The patch of target that this nanobody covers runs along helices and ends in a short loop. Leucines and alanines give it greasy ground, while glutamate, aspartate and arginine side chains add charge around them. A good binder here has to satisfy both. The target is the cell wall hydrolase SleB domain-containing protein, possibly one domain of a longer chain. Every structure and every result described here was computed, not measured in a laboratory.

Target sequence: MGQDRDVDVLARTLWGEARGEGAAGMVAVGWTIRNRAAKPSWWGRDIVSVCQAPYQFSCWNKSDPNYPYLSGAKQIPAGEYLRAREASLAVISGSQPDPTGGATHYYATTMAKPPAWAAQAKRTATIGRHVFFRDVP

Starting nanobody: EVQLVESGGGQVETGGSLRLSCQASGSTSSIYLMAWFRQRPGKEREFVATILMKSDFTTYGSSVKGRFTISRDNAKSTVYLQMNSLKPEDTAVYYCYARSRSRPSWGQGTQVTVSS

In the starting model, three nanobody loops and part of its framework share the work. In CDR1, Y32 hydrogen-bonds to the target's E86. In CDR2, L52 and F57 pack on the target's L89, and T59 hydrogen-bonds to its R85. In CDR3, Y97 packs on the target's L82 and R99 forms a salt bridge with its E86. From the framework, K65 forms a salt bridge with the target's D4. This design is the first baseline.

What if two CDR2 residues change together, L52→Y and T59→D? The predicted effect is negative, so the baseline stays. L52 had packed on the target's L89, while T59 packed on its D4 and V7 and hydrogen-bonded to its R85. The model can't place either new side chain reliably. One likely problem is that aspartate brings a negative charge close to the target's D4, which is also negative, but the pair of changes can't be separated.

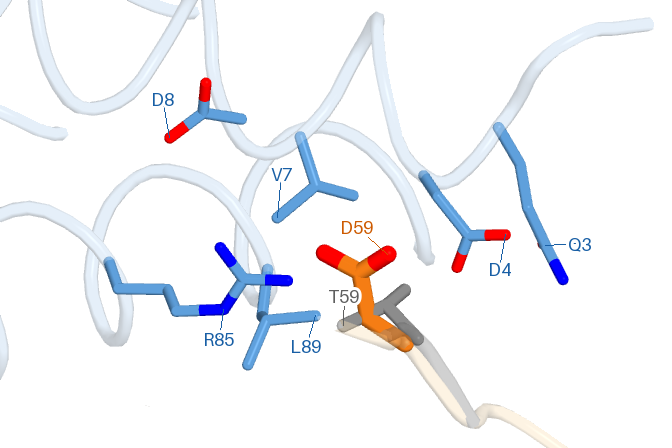
T59→D laid onto the earlier design's pose, with the old side chain in gray, the new one in orange and the target's Q3, D4, V7, D8, R85 and L89 in blue. Dashes in these pictures mark polar contacts in a single prediction; the discussion ignores those that don't recur across predictions.

Could a ring do more than a leucine in the middle of CDR1, with L33→F? This mutant is expected to be a weaker binder, and the baseline is kept. L33 made only slight contact with the target's E86 and L89, so there seemed to be room for improvement. The new ring has no dependable position in the model, so the contacts don't explain the loss.

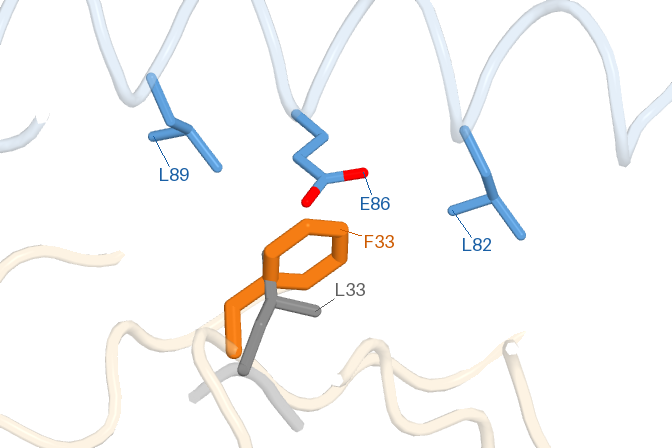
L33→F beside the target's L82, E86 and L89.

How about reshaping the same residue instead of enlarging it, with L33→I, alongside P104→S in CDR3? Predicted binding is stronger, and this mutant becomes the baseline. I33 now packs on the target's L82 and E86, where L33 had little hold. Residue 104 has no steady contact before or after. There are costs: T59 no longer packs on the target's D4 and V7, and R99 comes near R83, a like charge. The better contact at 33 may account for the gain, though the two changes were made together.

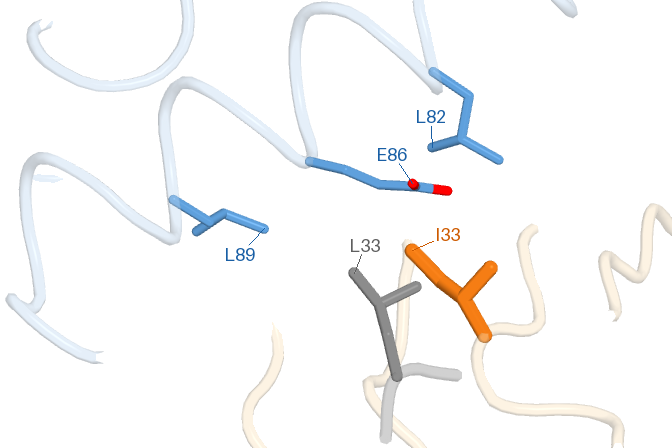
L33→I beside the target's L82, E86 and L89.

Does phenylalanine fare differently now that isoleucine holds the spot, with I33→F alone? It is predicted to be strongly deleterious, and I33 stays in the baseline. The isoleucine's packing on the target's L82 and E86 is replaced by a ring the model can't settle. Perhaps the larger side chain doesn't suit its present neighbors, but no contacts are available to show it.

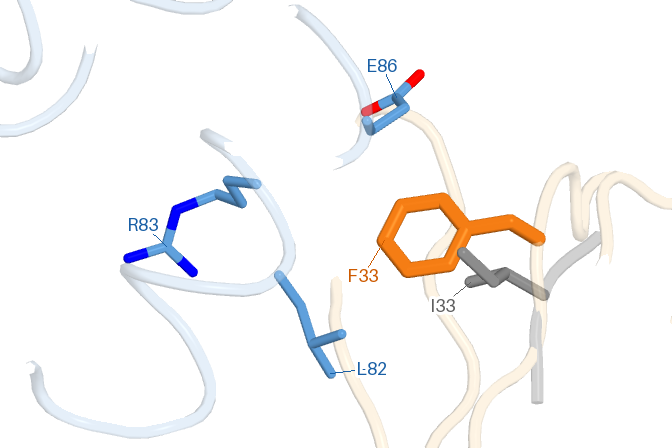
I33→F beside the target's L82, R83 and E86.

What if that change comes with two others, as I33→F/T50→N/Y97→L? This triple mutant is expected to be a stronger binder, and it is carried forward. F33 now packs on the target's L82 and L89. N50, in CDR2, hydrogen-bonds to the target's R85, which T50 only grazed. In CDR3, L97 keeps the packing on L82 that Y97 had. The smaller L97 may leave more room for the ring at 33, but the mutant doesn't show which partner matters.

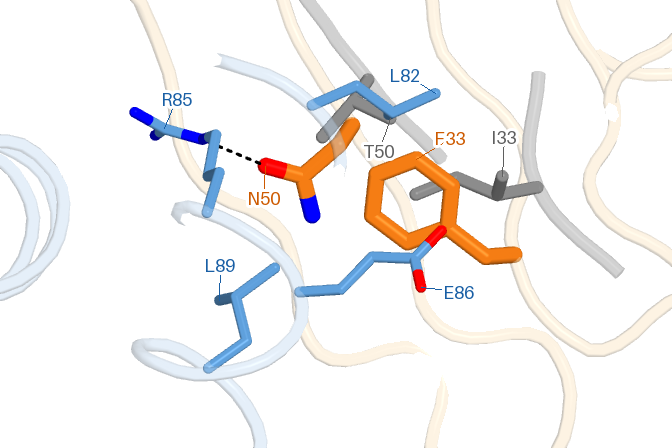
I33→F and T50→N beside the target's L82, R85, E86 and L89.

Is the hydroxyl of Y32 worth keeping, or is Y32→F the better choice? Removing it is predicted to be beneficial, and F32 joins the baseline. Y32 hydrogen-bonded to the target's E86 and packed on it. F32 gives up that bond but packs on E86, L89, A90 and S95. Since this is the only change, the gain belongs to it. A plain ring probably suits the greasy L89 and A90 better than one carrying a polar group.

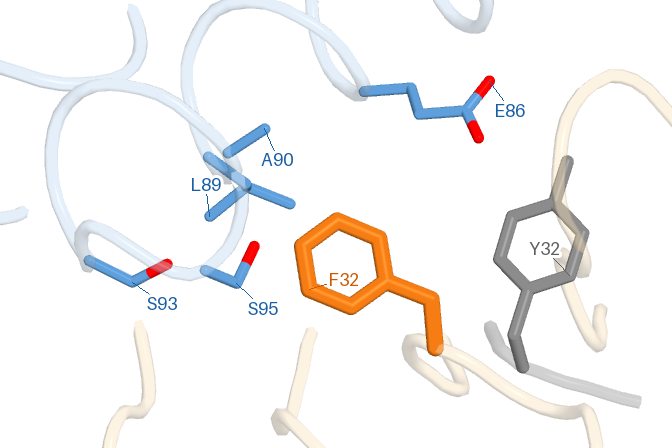
Y32→F beside the target's E86, L89, A90, S93 and S95.

Can the tyrosine return if its surroundings change too, as F32→Y/N50→T/S104→V? Predicted binding is much weaker, and the baseline is unchanged. F32 had its broad packing, N50 hydrogen-bonded to the target's R85 and packed on its L89, and S104 touched L82 only lightly. None of the three replacements has a trustworthy position. The loss fits a preference for the plain ring at 32, but the other two changes may contribute.

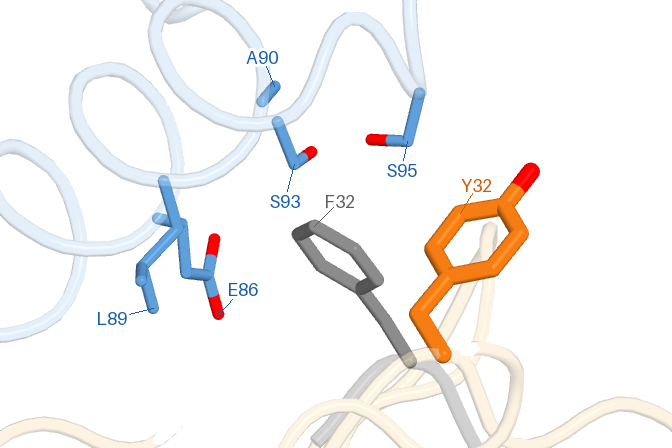
F32→Y beside the target's E86, L89, A90, S93 and S95.

And with a different companion, F32→Y/T58→S? This mutant is expected to be a weaker binder, so F32 and T58 stay. Here the model does show the contacts. Y32 regains its hydrogen bond to the target's E86 but loses the packing on L89, A90 and S95. In CDR2, the backbone hydrogen bond from residue 58 to the target's Q3 disappears, as does L52's packing on L89. One regained hydrogen bond seems a poor trade for that much lost contact.

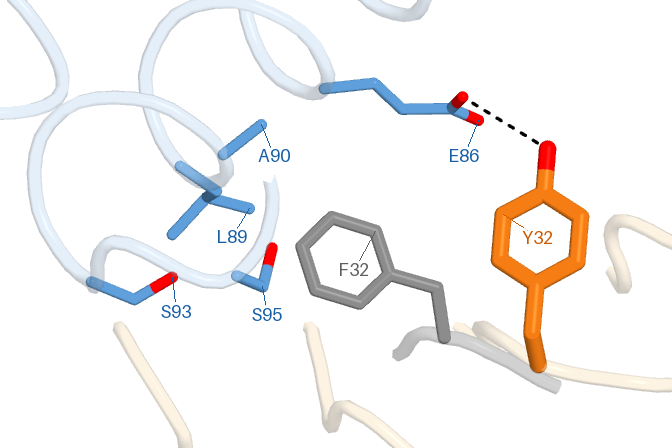
F32→Y beside the target's E86, L89, A90, S93 and S95.

With an acidic residue nearby, might positive charges help, as in F33→R/T58→K? The predicted effect is strongly negative, and neither change is kept. F33 had packed on the target's L82, E86 and L89, and T58 had offered its backbone to Q3. Neither new side chain is placed with confidence. Arginine could in principle attract E86, but its charge is a poor match for the two leucines that the ring covered.

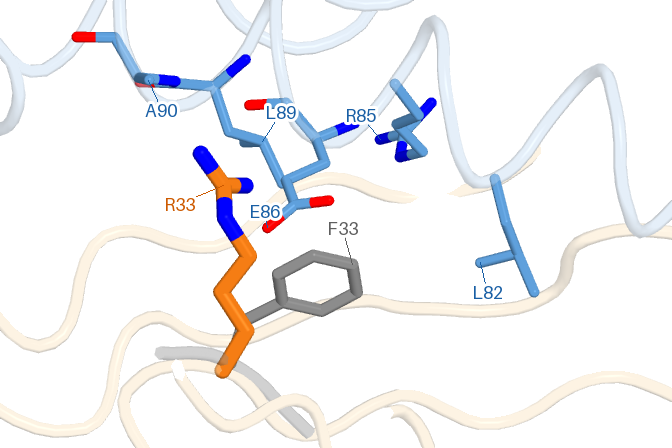
F33→R laid onto the earlier design's pose, beside the target's L82, R85, E86, L89 and A90.

What can be done with loop residues that do little, using S55→K/D56→P in CDR2 and S102→G in CDR3? Predicted binding is stronger, and all three changes enter the baseline. S55 had no steady contact, whereas the side chain of K55 hydrogen-bonds to the backbone of the target's S93. P56 touches nothing steadily, just like D56, and G102 keeps the backbone hydrogen bond to E86 that S102 made. The longer, polar lysine is the clearest new contact, though its share of the gain isn't isolated.

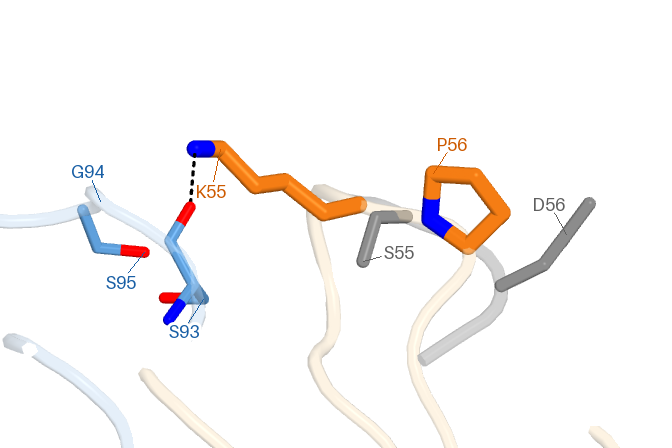
S55→K and D56→P beside the target's S93, G94 and S95.

Do leucine at 33 and tyrosine at 97 work in this newer setting, with F33→L/K55→Q/L97→Y? The mutant is predicted to be much weaker, so the baseline holds. Q55 keeps the hydrogen bond to the backbone of S93, and Y97 packs on L82 while adding a hydrogen bond to E86. However, L33 loses the packing on L82, and F32 loses its packing on E86, L89 and A90. The shrunken greasy contact in CDR1 probably outweighs the extra hydrogen bond.

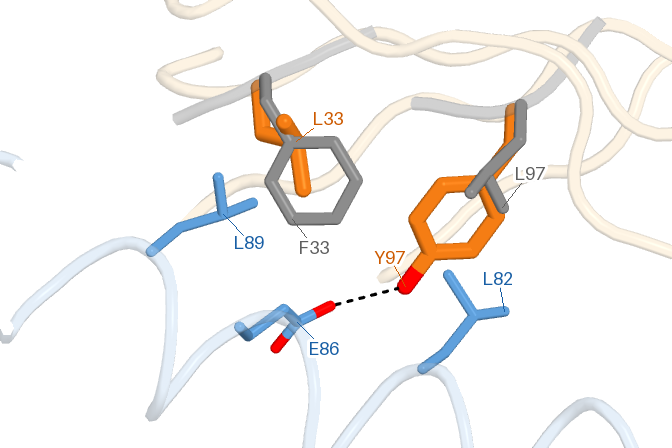
F33→L and L97→Y beside the target's L82, E86 and L89.

Would tyrosine at 32 do better with only threonine beside it, as F32→Y/N50→T? It is expected to be a far weaker binder, and F32 and N50 remain. Surprisingly, Y32 makes more hydrogen bonds here, to the backbone of A90 and to S95, and still packs on E86. T50 also keeps the hydrogen bond to R85. What goes missing is packing on the target's L89, from both positions. That greasy contact may be worth more than the added polar ones.

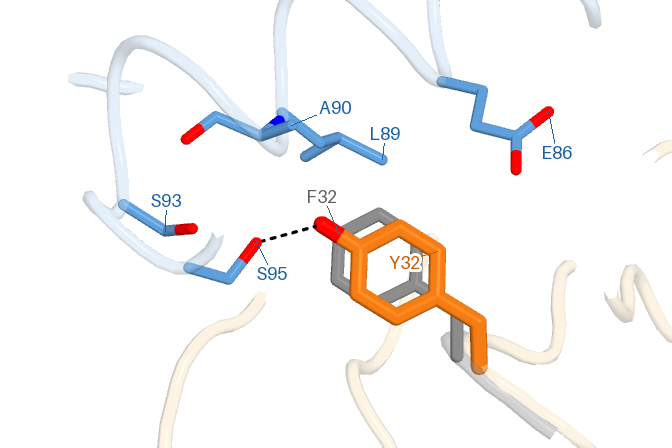
F32→Y beside the target's E86, L89, A90, S93 and S95.

Must the side chains at 32 and 57 be aromatic, or will F32→L/F57→S do? The predicted effect is severely negative, and both phenylalanines stay. F32 packed on E86, L89, A90 and S95, while F57, in CDR2, packed on Q3, V7, L89, I92 and S93. The model finds no reliable place for the replacements. Serine is small and polar, so it can't cover the same greasy ground, though the blame can't be divided between the two positions.

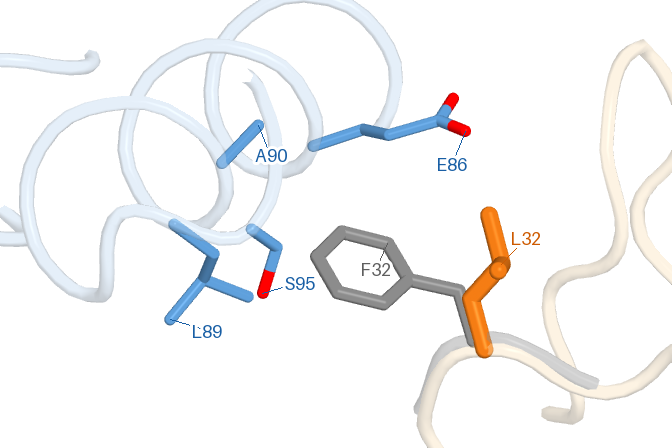
F32→L laid onto the earlier design's pose, beside the target's E86, L89, A90 and S95.

Can a hydroxyl-bearing residue be swapped for its close relative at two places, with T59→S/S104→T? The pair is predicted to be helpful, and it becomes the baseline. S59 keeps the hydrogen bond to the target's R85 and the packing on D4, but gives up Q3 and V7. T104 touches L82 as lightly as S104 did. F37 gains packing on A78, while G102 loses its backbone hydrogen bond to E86. On balance, these contacts don't explain the improvement.

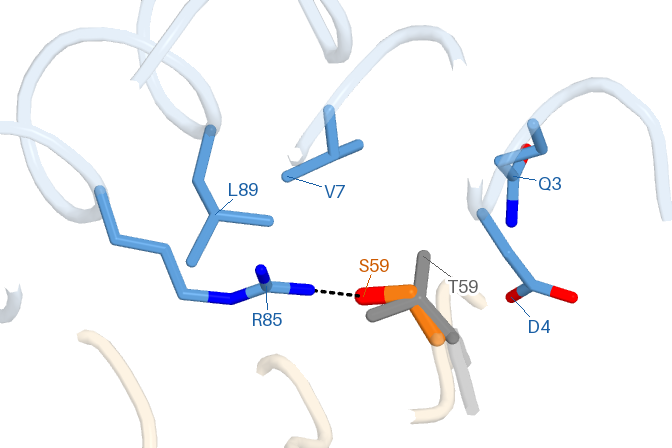
T59→S beside the target's Q3, D4, V7, R85 and L89.

What happens if CDR1 loses its ring and CDR3 its positive charge, as F32→L/R99→Q? Predicted binding is much weaker, and the baseline stands. F32 had its wide packing, and R99 held a salt bridge with the target's E86. Neither new side chain is confidently placed. Glutamine has no charge, so it can't replace that salt bridge, which may be part of the loss.

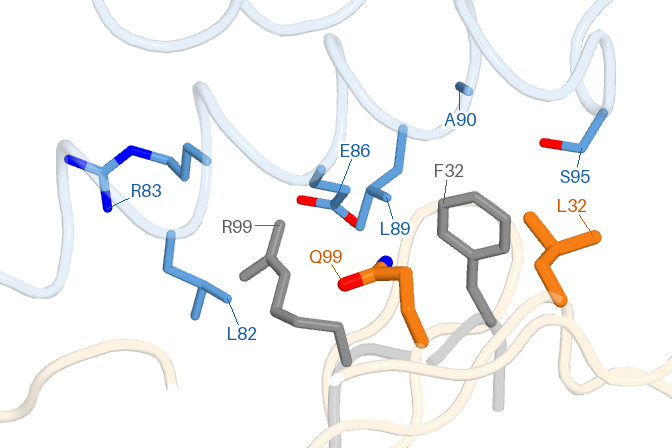
F32→L and R99→Q beside the target's L82, R83, E86, L89, A90 and S95.

The best design overall is therefore the T59→S/S104→T mutant, which is predicted to bind far more strongly than the starting nanobody.

Final nanobody: EVQLVESGGGQVETGGSLRLSCQASGSTSSIFFMAWFRQRPGKEREFVANILMKKPFTSYGSSVKGRFTISRDNAKSTVYLQMNSLKPEDTAVYYCLARSRGRTSWGQGTQVTVSS

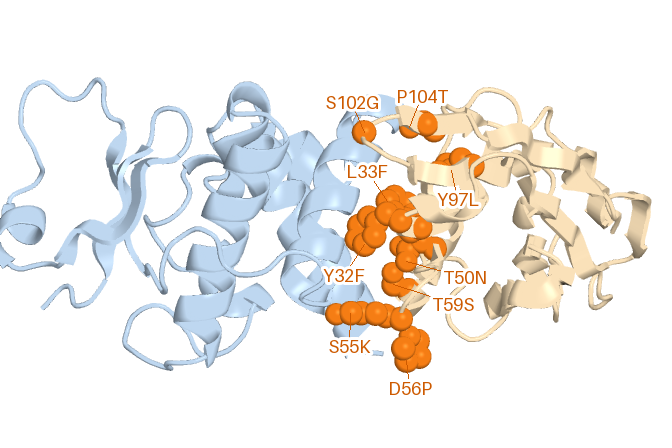
The whole final complex, with the target in pale blue, the binder in pale orange and the side chains that differ from the start as orange spheres.

So what does this target want from a binder? The predictions favor a greasy, aromatic center framed by a few well-placed polar and charged contacts. Position 32 favors phenylalanine: the direct swap from tyrosine helps, and every mutant that takes the ring's place with tyrosine or leucine does worse, though always with other changes present. Position 33 also favors phenylalanine, but only in context. It fails twice beside T50 and Y97, and succeeds when N50 and L97 arrive with it. F57 and L52 add greasy cover over L89, and the mutants that replace them lose out, again in company.

Around that center, the modelled contacts call for polar partners. N50 and a small hydroxyl residue at 59 reach R85, a long polar side chain at 55 reaches the backbone of S93, R99 pairs with E86, and K65 pairs with D4. The things to avoid are a negative charge near D4, a positive charge in place of the ring at 33, and extra hydrogen bonds bought by giving up packing on L89. Most of these warnings come from combined changes, so they are best read as leanings rather than rules.